# A nanobody against the Vibrio AexT chaperone

The surface this nanobody covers on the AexT chaperone of Vibrio is largely helical, with a strand and loop alongside, and mixes acidic and hydrophobic side chains. All structures here come from modelling, and all effects on binding are predictions drawn from them, not measurements.

Target: MQPNKEFVSAIENLHLLLSINQPLKVDEVVSFLLDGQEINITEYPVGKLLMFANLPKEFSPTAEVFSQQNMFSQSATKPVLGKDEKTQSWVLWSRSDINHADAISLEEQLTSIIETLDQIWLKESTTFDGIQISDSDKYLIV

Starting nanobody: DVQLQASGGGSVQAGGSLRLSCVASQNLSSMVTVGWYRQVPGSQRERVALIRFSKINYAGSVEGRFTISRDNAKNSIYLQMNNLKPEDSAVYYCRAGYSGYYWGQGTQVTVSS

Numbering runs sequentially along each chain, not by an antibody convention. Substitutions are always in the nanobody, and the residues they touch are the target's. Each mutant is built on and compared with the working design, the best so far.

## 1. Positions 33, 54, 95 and 97

What happens with valine in place of Thr33, arginine in place of Ser54, tyrosine in place of Arg95 and lysine in place of Gly97? Thr33 hydrogen-bonds to target Asp35 and Ser54 to Glu107, while Arg95 forms a salt bridge with Asp118 and Gly97 grazes Asp35.

The predicted loss is large, and no reliable pose emerges. Removing several polar partners of the target's acids may be responsible.

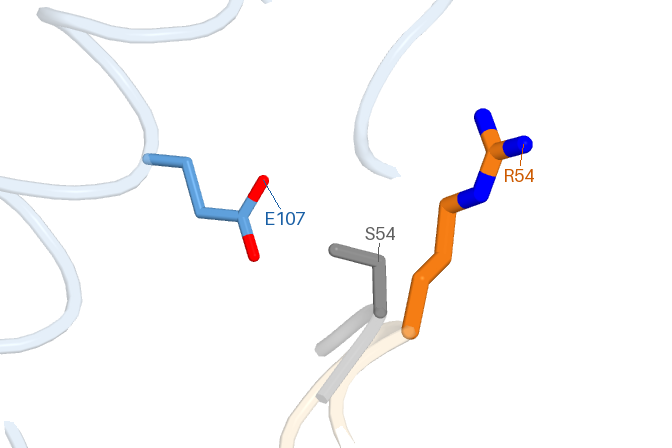
Arginine in place of Ser54 near target Glu107, laid onto the earlier pose, with the old side chain gray, the new one orange and target residues blue. In every panel, a dashed line is a polar contact in that particular model; the description keeps to bonds found in a majority of the models.

## 2. Positions 55 and 99

Neither Lys55 in CDR2 nor Ser99 in CDR3 holds a steady contact. Does it matter if we put leucine in place of Lys55 and glycine in place of Ser99?

It does, with a predicted loss. The pose shifts, Leu55 brushes target Thr111, and the Gly99 backbone hydrogen-bonds to Asp118. These contacts do not explain the decline.

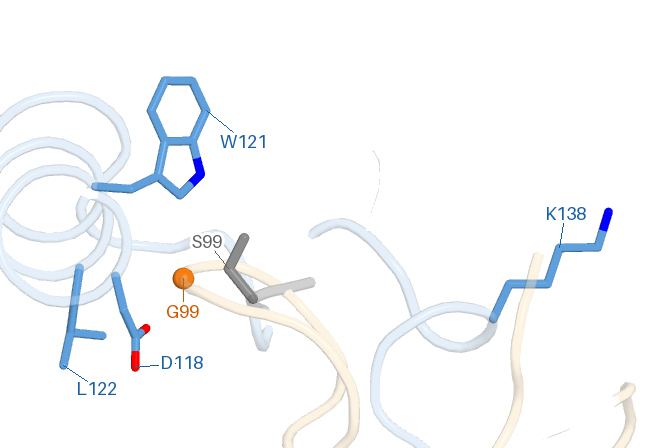
Glycine in place of Ser99, with target Asp118, Trp121 and Leu122.

## 3. Positions 31, 98 and 99

How about isoleucine in place of Met31, leucine in place of Tyr98 and tyrosine in place of Ser99? Met31 rests on target Asp35, and Ser99 is free. Tyr98 lies against Asp35, Gln37, Leu117, Asp118 and Trp121, hydrogen-bonding to the last.

A predicted gain makes this the working design. In a shifted pose, Ile31 and Leu98 keep their predecessors' packing, and Leu98 bonds backbone to backbone with Asp35. Tyr99 covers target Trp121 and Leu122 while its backbone bonds to Asp118. The added hydrophobic contact plausibly helps, though no substitution is tested alone.

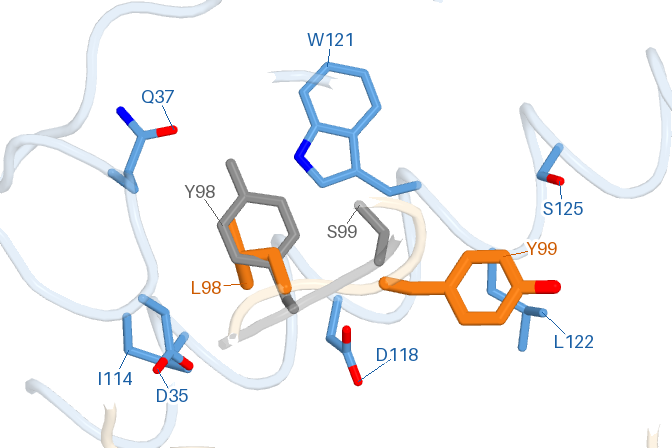
Leucine in place of Tyr98 and tyrosine in place of Ser99, with target Asp35, Asp118, Trp121 and Leu122.

## 4. Positions 31, 52 and 95

Ile31 touches target Asp35, Arg52 lies on Ile114 and Glu115, and both Arg52 and Arg95 pair with Asp118. What follows from leucine in place of Ile31, lysine in place of Arg52 and aspartate in place of Arg95?

Predicted binding falls sharply. The nanobody moves, and Lys52 keeps its salt bridge, but Leu31 only skims Asp35 and Asp95 finds no partner. An acid is probably unwelcome near target Asp118.

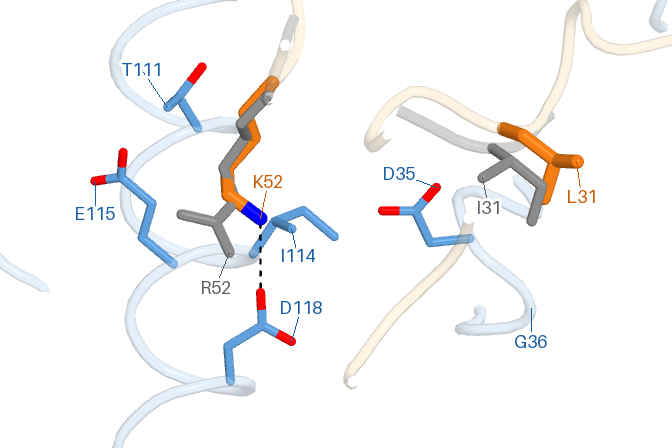
Lysine in place of Arg52 and leucine in place of Ile31, with target Asp35, Ile114, Glu115 and Asp118.

## 5. Positions 52 and 95

What about lysine in place of Arg52 with neutral serine in place of Arg95, again changing both partners of target Asp118?

This too brings a large predicted loss. In the altered pose, Lys52 and framework Arg47 pair with Asp118, while Ser95 touches nothing steadily. Repulsion from an introduced acid cannot explain this one; the missing charge at 95, the lysine at 52, or both may.

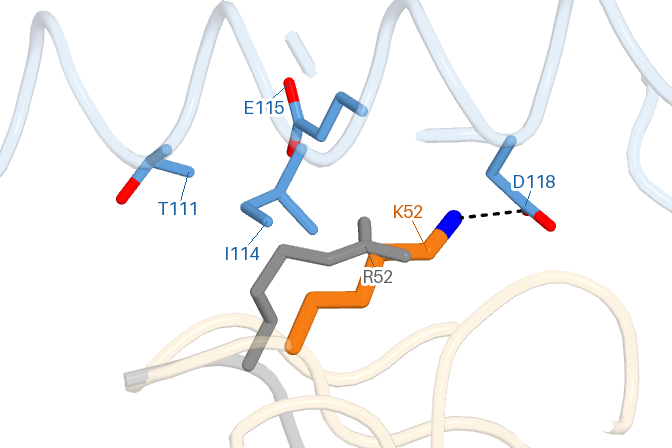
Lysine in place of Arg52, with target Ile114, Glu115 and Asp118.

## 6. Positions 32, 54 and 98

Val32 bonds through its backbone to target Asp35, Ser54 now barely reaches Glu107, and Leu98 spans Asp35, Gln37, Leu117, Asp118 and Trp121. How do asparagine in place of Val32, asparagine in place of Ser54 and valine in place of Leu98 fare?

The mutant suffers a heavy predicted loss. As the pose shifts, Asn32 adds a hydrogen bond to Asp35, Asn54 loses contact, and Val98 retains only Asp35. Valine may be too short to reach the target helix.

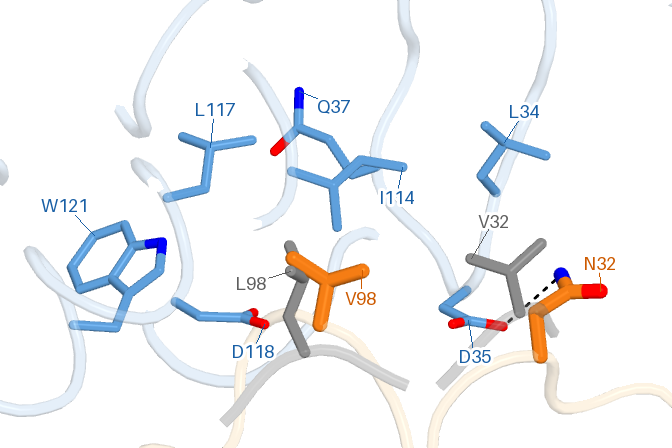
Valine in place of Leu98 and asparagine in place of Val32, with target Asp35, Leu117 and Trp121.

## 7. Positions 32, 95, 97 and 98

Suppose we put tyrosine in place of Val32, valine in place of Arg95, serine in place of Gly97 and valine in place of Leu98. Arg95 pairs with target Asp118, the others all meet Asp35, and Leu98 also reaches the helix. What should we expect?

The prediction is a large loss. In a new pose, Tyr32 reaches target Ile20, Asn21 and Leu34, and Ser97 bonds to Asp118. But Val95 has no steady partner and Val98 hardly any contact, which probably outweighs those additions.

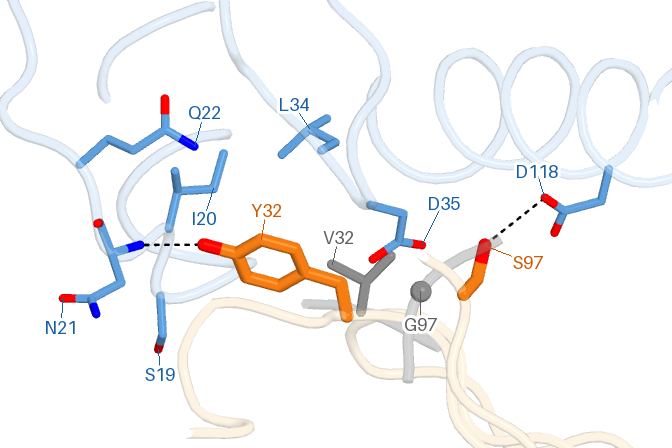
Tyrosine in place of Val32 and serine in place of Gly97, with target Ile20, Asn21, Leu34 and Asp118.

## 8. Positions 54 and 101

Ser54 grazes target Glu107, and Tyr101 rests on Gly36. What comes of threonine in place of Ser54 and leucine in place of Tyr101?

The result is a predicted gain, and both carry forward. Thr54 still only grazes Glu107, and Leu101 lightly touches Asp35 and Gly36, so the contacts offer no clear reason.

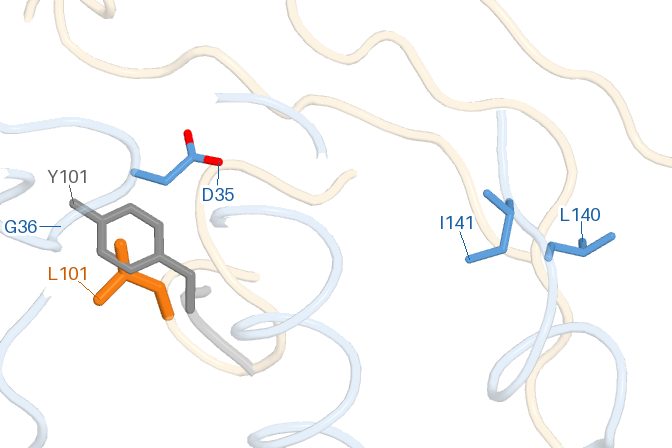
Leucine in place of Tyr101, with target Asp35 and Gly36.

## 9. Positions 99 and 101

Tyr99 covers target Trp121, Leu122 and Ser125 and bonds to Asp118, while Leu101 skims Asp35 and Gly36. Where do glutamate in place of Tyr99 and tyrosine in place of Leu101 lead?

They lead to a predicted loss. The pose changes and Tyr101 finds target Phe128 and Ile133, but Glu99 holds nothing. A carboxylate seems ill suited to a hydrophobic patch beside Asp118.

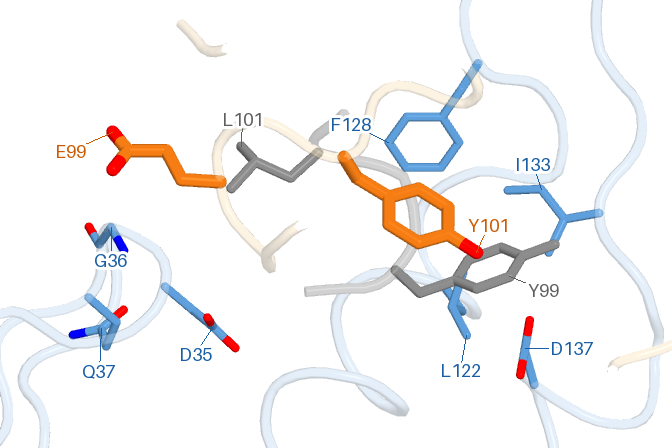
Glutamate in place of Tyr99 and tyrosine in place of Leu101, with the old binder laid onto the new pose, near target Leu122, Phe128 and Ile133.

## 10. Positions 95 and 100

Arg95 pairs with target Asp118, and Gly100 has no steady contact. What if we try lysine in place of Arg95 and proline in place of Gly100?

A loss is predicted. Lys95 keeps the salt bridge and Pro100 stays free, but the pose shifts, and nanobody Ser30 and Ile31 leave Asp35. Proline may constrain CDR3 unfavorably.

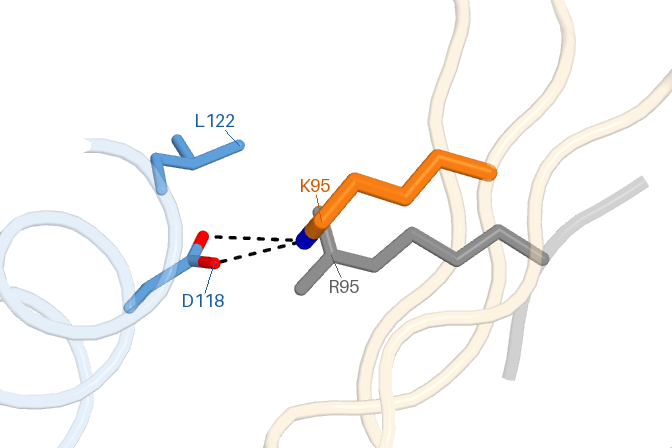
Lysine in place of Arg95, with target Asp118 and Leu122.

## 11. Positions 52 and 97

Arg52 lies on target Ile114 and pairs with Glu115 and Asp118, while Gly97 brushes Asp35. How does the interface take lysine in place of Arg52 and tyrosine in place of Gly97?

The predicted loss is severe, with no trustworthy pose. Tyrosine may crowd the target's loop, but Lys52 has now appeared in three large losses, so either could be responsible.

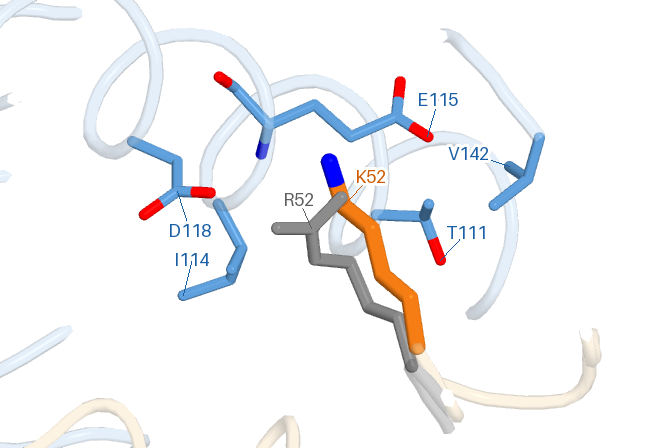
Lysine in place of Arg52, laid onto the earlier pose, with target Ile114, Glu115 and Asp118.

## 12. Positions 30, 52, 53 and 95

Consider asparagine in place of Ser30, alanine in place of Arg52, leucine in place of Phe53 and lysine in place of Arg95. Ser30 bonds to the backbone of target Asp35, Phe53 sits on Leu18, Leu110 and Thr111, and the arginines supply salt bridges to Glu115 and Asp118. Which way does this go?

It gives a predicted gain and becomes the working design. Asn30 barely meets Asp35, but Ala52 touches Ile114, Leu53 nestles against Leu18, Leu110 and Ile114, and Lys95 pairs with Asp118 while resting on Trp121. Framework Tyr37 and Arg47 hydrogen-bond to target Asp118 and the Glu115 backbone, respectively. Smaller CDR2 side chains may let the nanobody settle into this shifted pose.

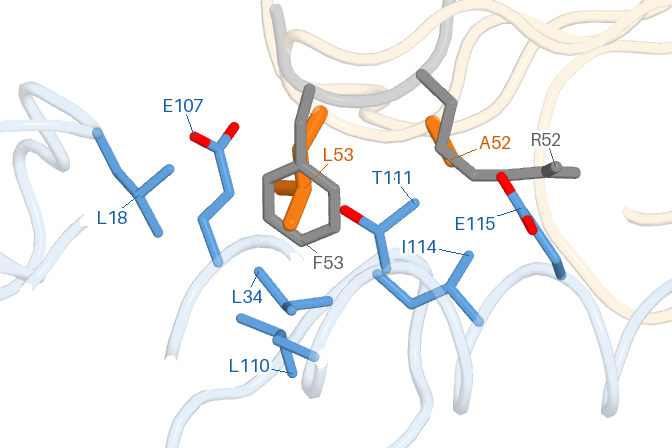
Leucine in place of Phe53 and alanine in place of Arg52, with target Leu18, Leu110 and Ile114.

## 13. Positions 50, 52, 53 and 95

Leu50 touches target Glu115, Ala52 and Leu53 share Ile114, and Lys95 pairs with Asp118. What do histidine in place of Leu50, phenylalanine in place of Ala52, tyrosine in place of Leu53 and tryptophan in place of Lys95 do?

Together they cause a steep predicted loss. His50 stays on Glu115, and Phe52 fills the hydrophobic patch while Tyr53 moves out toward target Leu17. Trp95 cannot form the salt bridge, and nanobody Tyr37 and Thr54 lose hydrogen bonds. Extra packing apparently fails to repay these polar contacts.

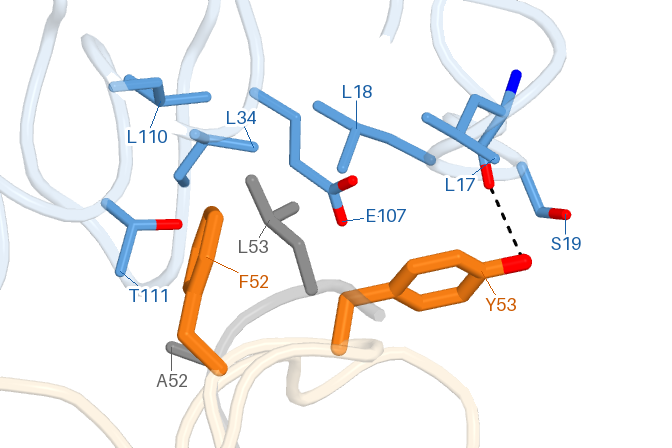
Tyrosine in place of Leu53 and phenylalanine in place of Ala52, with target Leu17, Leu18 and Leu110.

## 14. Positions 32, 57 and 99

Val32 contacts target Leu34 and Asp35, Asn57 bonds to Glu115, and Tyr99 now bonds to Gln37 and lies on Pro56 and Trp121. What changes with tyrosine in place of Val32, histidine in place of Asn57 and histidine in place of Tyr99?

Predicted binding is about level, so the working design stays. Tyr32 and His57 preserve the old contacts, while His99 merely brushes Asp35. New packing in the shifted pose, including framework Trp103 on target Leu122, may compensate.

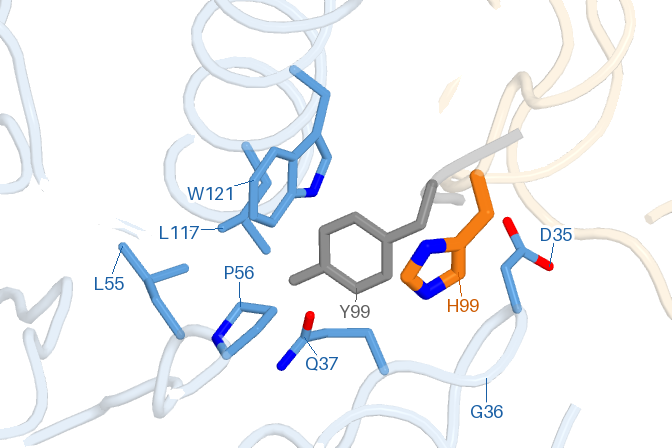
Histidine in place of Tyr99, with target Asp35, Gln37, Pro56 and Trp121.

## 15. Positions 53, 54, 99 and 100

Leu53 occupies the hydrophobic patch, Thr54 bonds to target Glu107, Tyr99 bonds to Gln37, and Gly100 grazes Trp121. What of glutamate in place of Leu53, asparagine in place of Thr54, phenylalanine in place of Tyr99 and phenylalanine in place of Gly100?

A large predicted loss follows, without a dependable pose. Putting a charge among the target's leucines is a plausible cause, though it is not isolated.

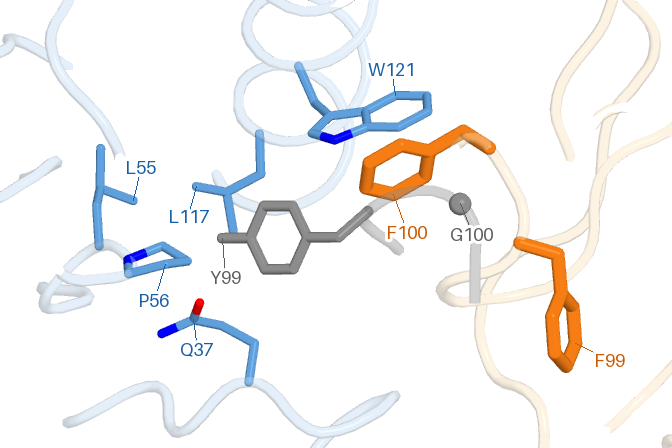
Phenylalanine in place of both Tyr99 and Gly100, laid onto the earlier pose, with target Gln37, Pro56 and Trp121.

## What this target wants

Mutant 12 is the best overall, carrying the substitutions of mutants 3, 8 and 12. It has a confidently modelled interface and a large predicted gain over the start.

Final nanobody: DVQLQASGGGSVQAGGSLRLSCVASQNLSNIVTVGWYRQVPGSQRERVALIALTKINYAGSVEGRFTISRDNAKNSIYLQMNNLKPEDSAVYYCKAGLYGLYWGQGTQVTVSS

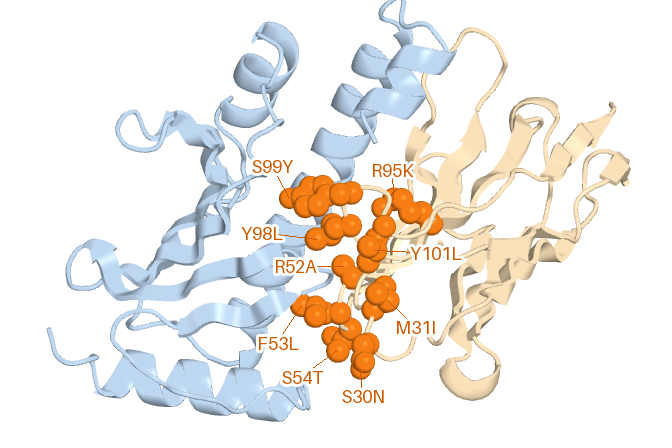
The final complex, with the target pale blue, the nanobody pale orange and side chains that differ from the start as orange spheres.

Because substitutions came in groups, advice on single positions remains inference. The predictions favor lysine or arginine at nanobody position 95 to pair with target Asp118, supported by framework Tyr37 and Arg47. They also favor hydrogen-bonding partners for the other acids: nanobody Thr33 and the Val32 backbone for Asp35, Thr54 for Glu107, and Asn57 for Glu115.

The favored hydrophobic contacts are compact, with nanobody Ala52 and Leu53 at the patch formed by target Leu18, Leu110 and Ile114, and Leu98 reaching target Leu117. Nanobody Tyr99 suits the surface by target Trp121, though a histidine mutant holds level.

The predictions argue against losing the positive charge at 95, which always accompanies a large loss. They also disfavor lysine at 52, valine at 98, acids at 53 or 99, and bulk at 97 or 100.